# Side-chain swaps in a nanobody designed against lipoate–protein ligase

The target is a lipoate–protein ligase from Chloroflexota, possibly a single domain of the enzyme.

Target sequence: MKTATLTRKIPGGKLVRLDLTYSDHIESAKITGDFFLHPEDTLEALVAVIQGTALPINPTALTAKLEQVLADNNAQLIGASPADLVAILQEALT

The binder is a nanobody of 114 residues, and both chains are numbered sequentially rather than by an antibody scheme.

Starting design: QVQLVESGGGLVQAEGSLRLSCLVSGDIEEGYILGWYRQAPGKQREFVARIFSTDRTEYADSVRGRFTISKDNSKKTLYLQMGSLQPEDTAVYYCRLVSYRIYWGQGTQVTVSS

The site on the target covers a helical stretch from D41 to V49, another from K65 to N73, and strand and loop residues around E27 and Q51. All structures and outcomes here come from a prediction model, and real binding may differ. Each trial is built on and compared with the template, the best design up to that point.

## Trial 1: R50->Y and S99->L

These swaps, in CDR2 and CDR3 respectively, greatly reduce predicted binding. The binder's R50 only grazes target E44, and its S99 only grazes A45 and V49, yet the variant cannot be placed reliably. Such faint contacts do not explain the loss, though a missing charge or added bulk might.

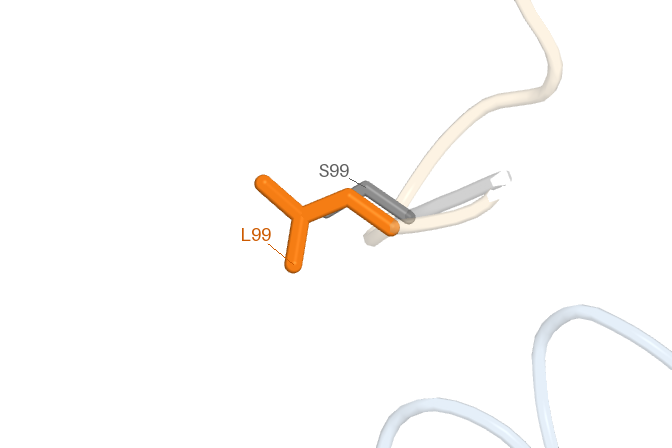
S99->L, with no target residue near enough to draw; close-ups show old side chains in gray, new ones in orange and target residues in blue. Throughout, dashed lines are the polar contacts of just the one model drawn; the text follows the consensus of the predictions, so the two can differ.

## Trial 2: Y100->V and R101->W

Swapping these CDR3 neighbours puts the design far behind in the prediction. In the template, Y100 lies against target V49, K65, Q68 and V69, while R101 forms a salt bridge with D72. The variant has no dependable pose, plausibly because valine cannot cover the ring's surface and tryptophan carries no charge.

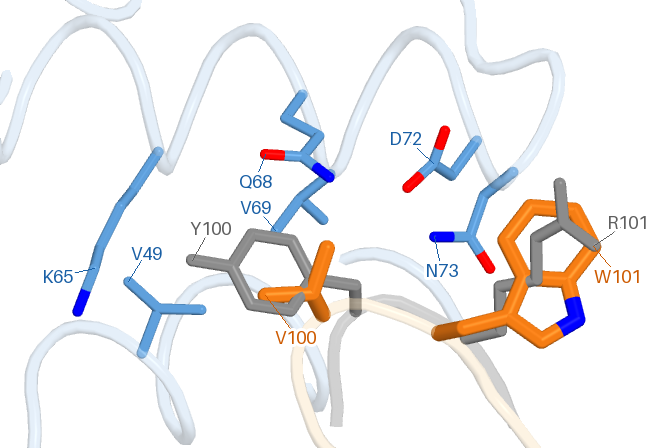
Y100->V and R101->W with target V49, K65, Q68, V69, D72 and N73.

## Trial 3: G31->V, F52->Y and R101->H

With a swap in each CDR, predicted binding is sharply reduced. V31 loses glycine's light contact with target A48 and Q51, and Y52 only brushes Q51, where phenylalanine rested. H101 hydrogen-bonds to target N73 and the D72 backbone, but the salt bridge is gone. Any of these losses may contribute.

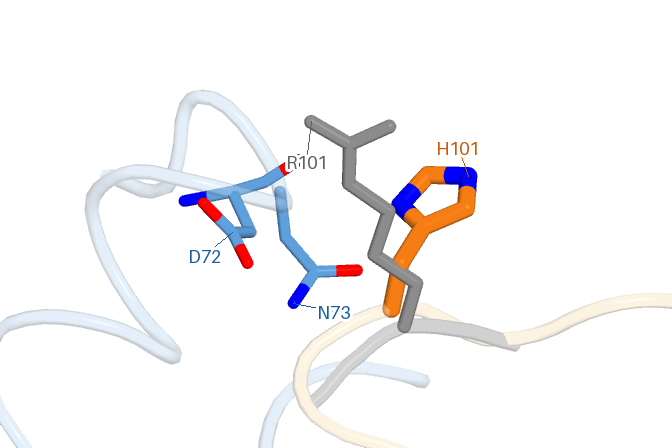
R101->H with target D72 and N73.

## Trial 4: S53->N and R101->K

This CDR2 and CDR3 pair leaves predicted binding essentially unchanged. N53, like serine, stays at the fringe near target Q51. K101 still lies against target D72 without arginine's salt bridge or hydrogen bond, suggesting that these are dispensable when a long, positive side chain remains. The template is kept.

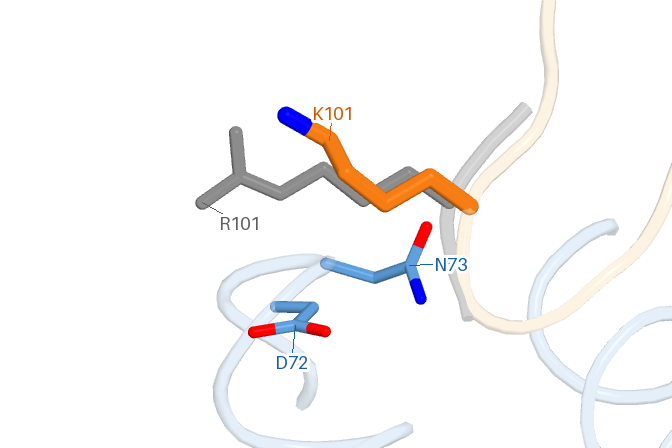
R101->K with target D72 and N73.

## Trial 5: F52->W and V98->D

These CDR2 and CDR3 swaps come out far behind in the prediction, with no credible pose. The binder's V98 normally sits against target E44 and A45, so aspartate would probably be repelled by the glutamate. Tryptophan may also be too large for the place F52 occupies beside target Q51.

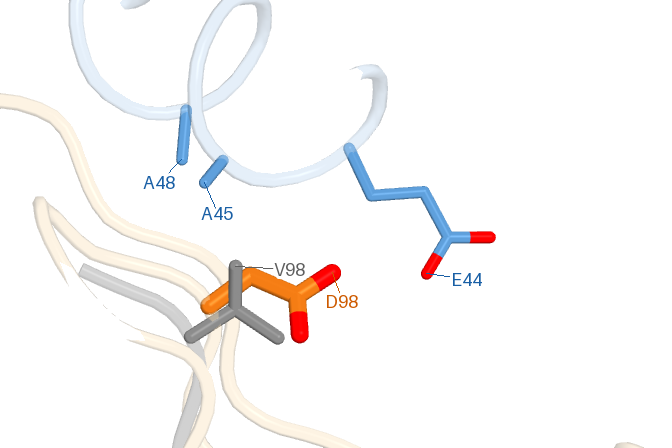
V98->D with target E44, A45 and A48.

## Trial 6: Y32->M, F52->S and R101->K

Spread across the three CDRs, these swaps improve predicted binding, and all enter the template. M32 skims target A48 as tyrosine did, S52 retains only a trace of contact with Q51, and K101 again meets D72 without a salt bridge. The gain appears at binder T54, which now rests on target E27 and hydrogen-bonds to its backbone. Removing the ring at 52 may let CDR2 settle there, although no variant isolates that swap.

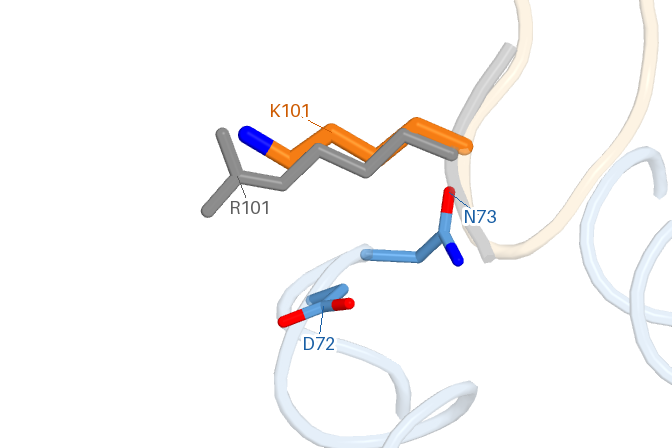
R101->K with target D72 and N73.

## Trial 7: S53->R, T54->K and I102->T

Predicted binding is greatly reduced by these CDR2 and CDR3 swaps. K54 lies against target H25 in place of threonine's hold on E27, and R53 loses serine's faint contacts. T102 no longer covers target D41, whose salt bridge with binder R96 also disappears. The interface seems to loosen in both loops.

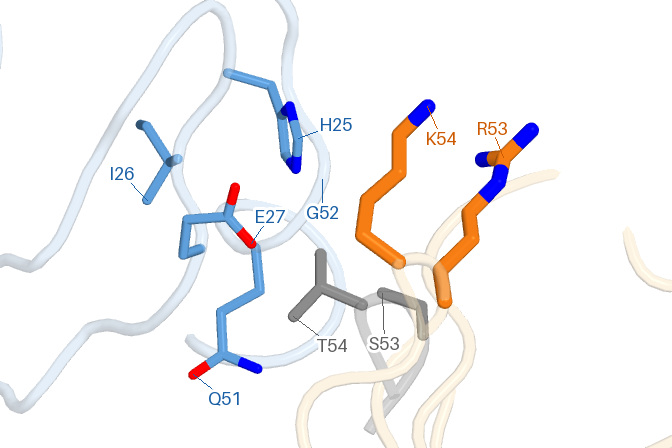
T54->K and S53->R with target H25, I26, E27, Q51 and G52.

## Trial 8: R56->I and R96->I

Replacing these arginines, in CDR2 and CDR3, leaves the design far behind in the prediction and without a reliable pose. In the template, R56 lies along target E27, and R96 forms salt bridges with D41 and E44. Short, nonpolar isoleucine is probably a poor partner for such acidic surfaces.

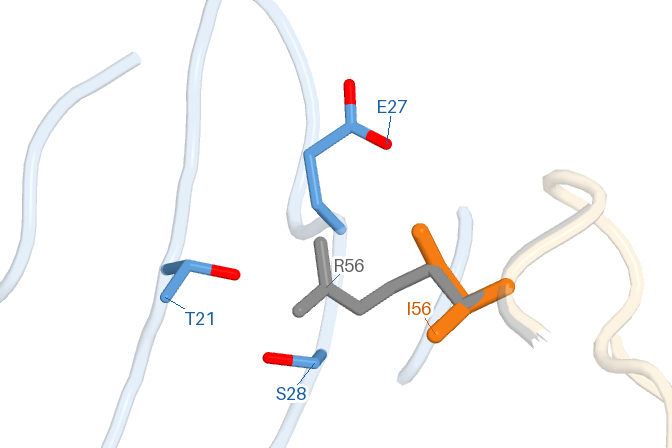
R56->I laid onto the earlier design's pose, with target T21, E27 and S28.

## Trial 9: E30->Y, S53->E and K101->R

This combination, spanning all three CDRs, reduces predicted binding. Y30 reaches target G52 and T53 but gives up glutamate's salt bridge with K65. The binder's E53 makes no lasting contact, and its T54 hydrogen bond moves off the backbone of target E27. R101 gains a hydrogen bond to the target's D72 backbone, apparently too little to compensate.

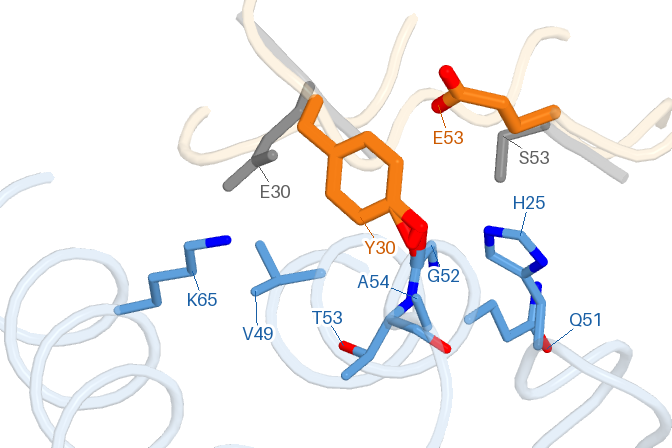
E30->Y and S53->E with target H25, Q51, G52, T53 and K65.

## Trial 10: G31->N and V98->I

The design with these CDR1 and CDR3 swaps comes out behind in the prediction. N31 adds hydrogen bonds to the backbone of target V49 and Q51, and I98 extends valine's contact to A48. However, the salt bridges from binder R50 to target E44 and from R96 to D41 vanish, as does binder T54's hydrogen bond to the E27 backbone. Larger side chains may win local contacts while displacing more useful ones.

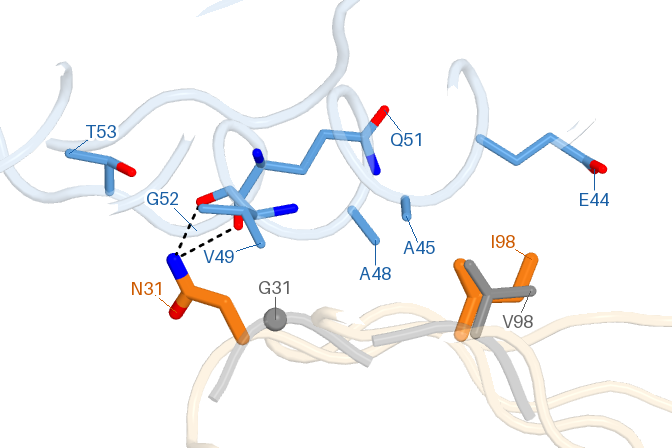
G31->N and V98->I with target E44, A45, A48, V49 and Q51.

## Trial 11: R50->M, R56->K and R96->T

Exchanging these CDR2 and CDR3 arginines sharply reduces predicted binding, and no trustworthy pose remains. Neither M50 nor T96 can supply the former salt bridges to target E44 and D41. K56 keeps a positive charge where arginine met target E27, so the neutral swaps are the likelier cause.

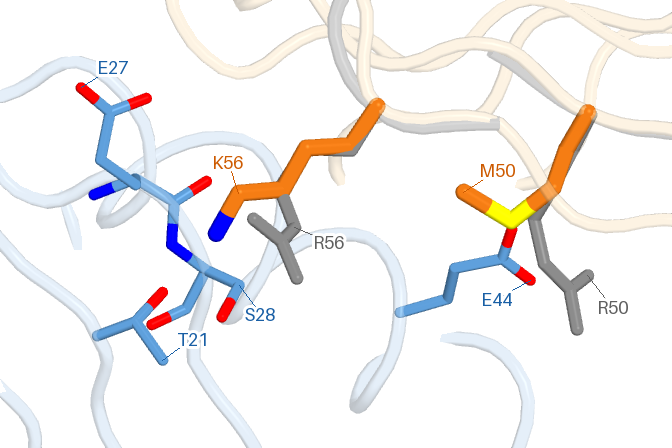
R56->K and R50->M laid onto the earlier design's pose, with target T21, E27, S28 and E44.

## Trial 12: E30->Q, R96->K and Y100->F

These conservative CDR1 and CDR3 swaps finish about level in the prediction, so the template stays. F100 reproduces tyrosine's contacts, suggesting that the hydroxyl matters little. K96 pairs with target E44 but no longer D41, while Q30 loses K65. Binder R50 also loses its salt bridge, so some charge pairs appear expendable.

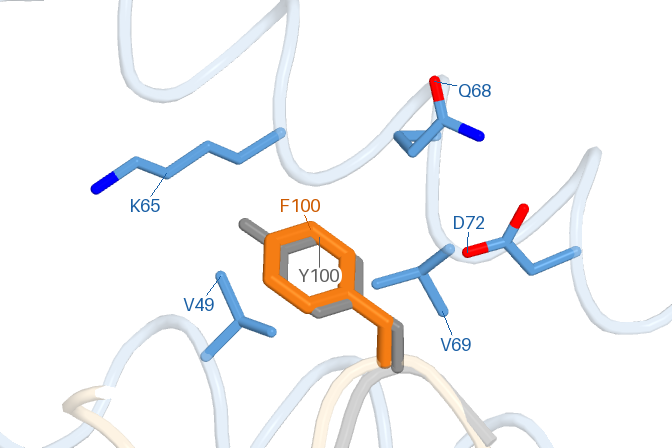
Y100->F with target V49, K65, Q68, V69 and D72.

## Trial 13: I33->T and K101->R

Predicted binding is improved by this CDR1 and CDR3 pair, which joins the template. Where I33 pressed on target A48, the smaller, polar T33 sits lightly near E44, A48 and Q51. R101 restores the salt bridge with target D72. Both changes could suit this polar surroundings, but the credit cannot be divided, and K101->R was also part of the setback in trial 9.

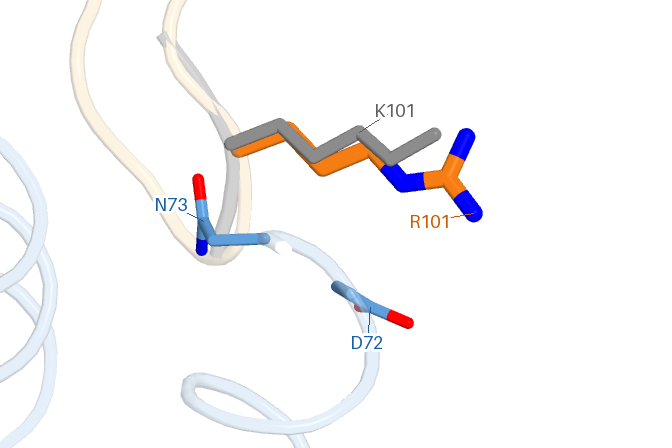
K101->R with target D72 and N73.

## Trial 14: Y100->L and I102->L

With leucine at both CDR3 positions, the design falls far behind in the prediction. L102 still meets target D41, as isoleucine did. L100 keeps its backbone hydrogen bond to target N73 but loses the contacts with V49, K65, Q68 and V69. Together with the valine and phenylalanine variants, this points to a need for a broad aromatic ring.

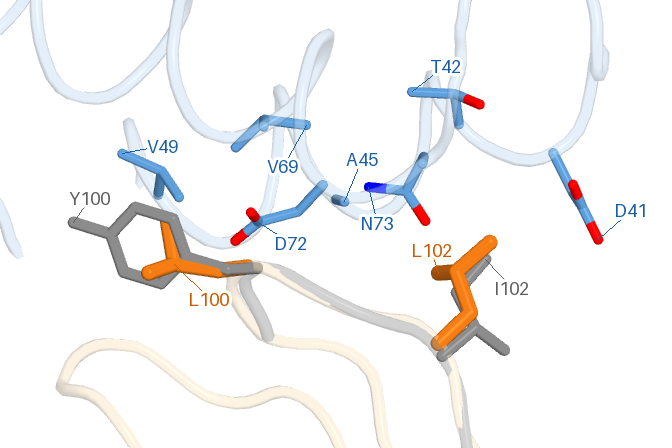
Y100->L and I102->L with target D41, V49, V69, D72 and N73.

## Trial 15: G31->L and T54->H

These CDR1 and CDR2 swaps greatly reduce predicted binding. L31 loses glycine's light contacts, and H54 moves from target E27 to H25 and G52. Binder M32 gains contact with target A48 and V49, and R56 pairs with E27, but R101 loses its salt bridge to D72. As with lysine, a larger residue at 54 seems unable to hold threonine's place.

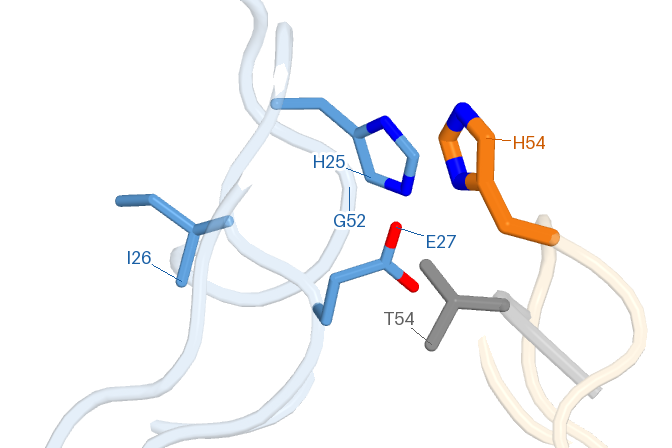
T54->H with target H25, I26, E27 and G52.

## Trial 16: G31->F and R56->A

In the prediction, this CDR1 and CDR2 pair comes out behind. F31 rests on target V49, which glycine only grazed, but neighbouring binder E30 loses its salt bridge with K65. A56 loses arginine's contact with target E27 and S28, probably because it is too short.

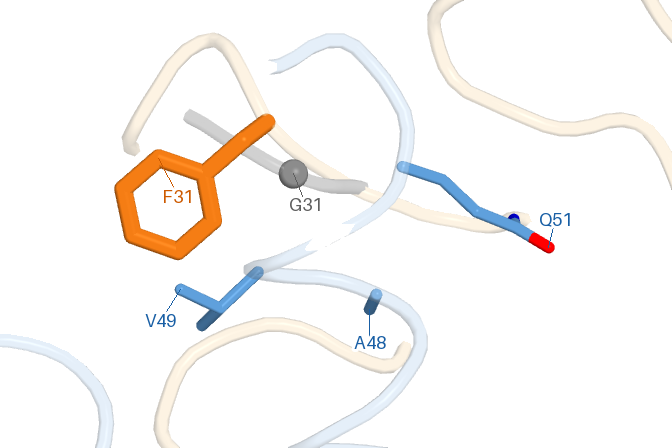
G31->F with target A48, V49 and Q51.

## Trial 17: T33->I and S52->R

Predicted binding is heavily reduced by these CDR1 and CDR2 swaps, and the pose becomes uncertain. Both original residues sit lightly near target Q51. Earlier templates accommodated I33, so crowding by the long R52 is the more plausible explanation.

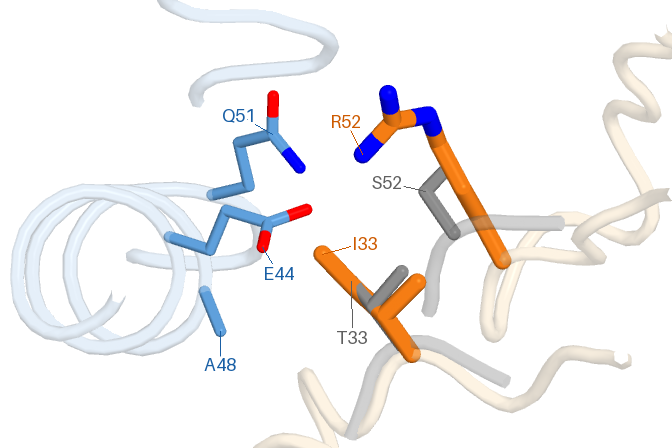
T33->I and S52->R with target E44, A48 and Q51.

## Trial 18: S53->A, V98->I and I102->F

These CDR2 and CDR3 swaps finish far behind in the prediction, without a convincing pose. The binder's S53 has only faint contacts to lose, whereas V98 lies against target E44 and A45, and I102 against D41. Enlarging both CDR3 residues may overfill the space along that helix.

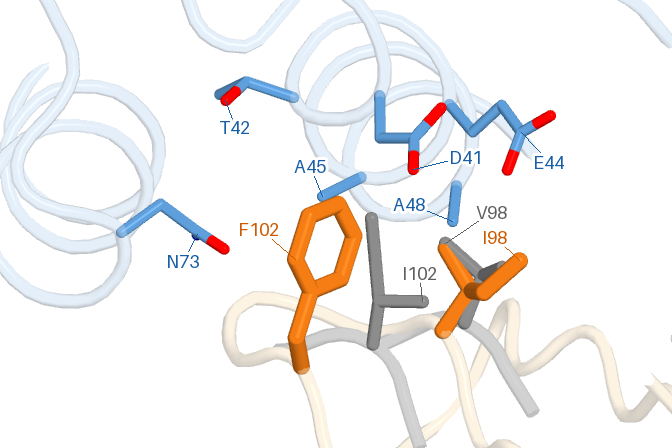
I102->F and V98->I with target D41, T42, E44, A45 and A48.

## The final design

The best design is the template from trial 13, which has a confidently modelled interface and comes out ahead of the start in the prediction. It carries Y32->M, I33->T and F52->S, with position 101 back to arginine.

Final design: QVQLVESGGGLVQAEGSLRLSCLVSGDIEEGMTLGWYRQAPGKQREFVARISSTDRTEYADSVRGRFTISKDNSKKTLYLQMGSLQPEDTAVYYCRLVSYRIYWGQGTQVTVSS

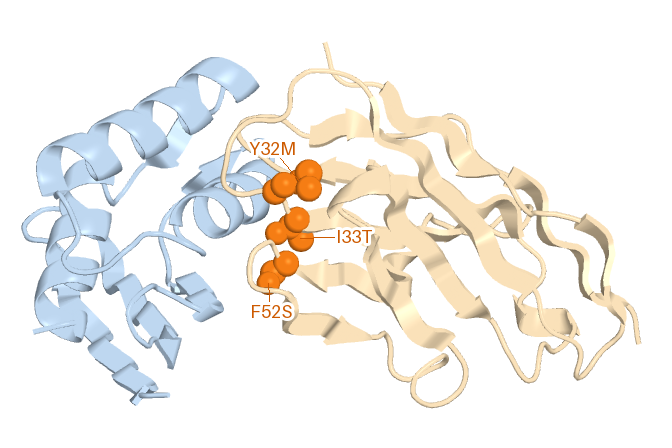
The final complex, with the target pale blue, the binder pale orange and side chains that differ from the start as orange spheres.

## What this target wants from a binder

Since swaps were always combined, preferences at single positions are inferences. The predictions favor an interface carried by CDR3, with tyrosine or phenylalanine at binder position 100 against target V49, K65, Q68 and V69. They favor arginine or lysine at 96, facing target D41 and E44, and at 101, facing D72. Valine at 98 and isoleucine at 102 supply modest nonpolar contacts along the target's D41 helix.

In CDR2, the predictions favor R50 near target E44, a small residue at 52, threonine at 54 against the E27 backbone, and R56 along E27 and S28. In CDR1, they favor glycine at 31 and accept M32 and T33, while E30's pairing with target K65 appears optional.

They disfavor removing positive charge opposite the target's acidic residues, placing an acid at binder position 98, losing the ring at 100, and adding bulk at 31, 52 or 54, even where the larger side chain makes new contacts.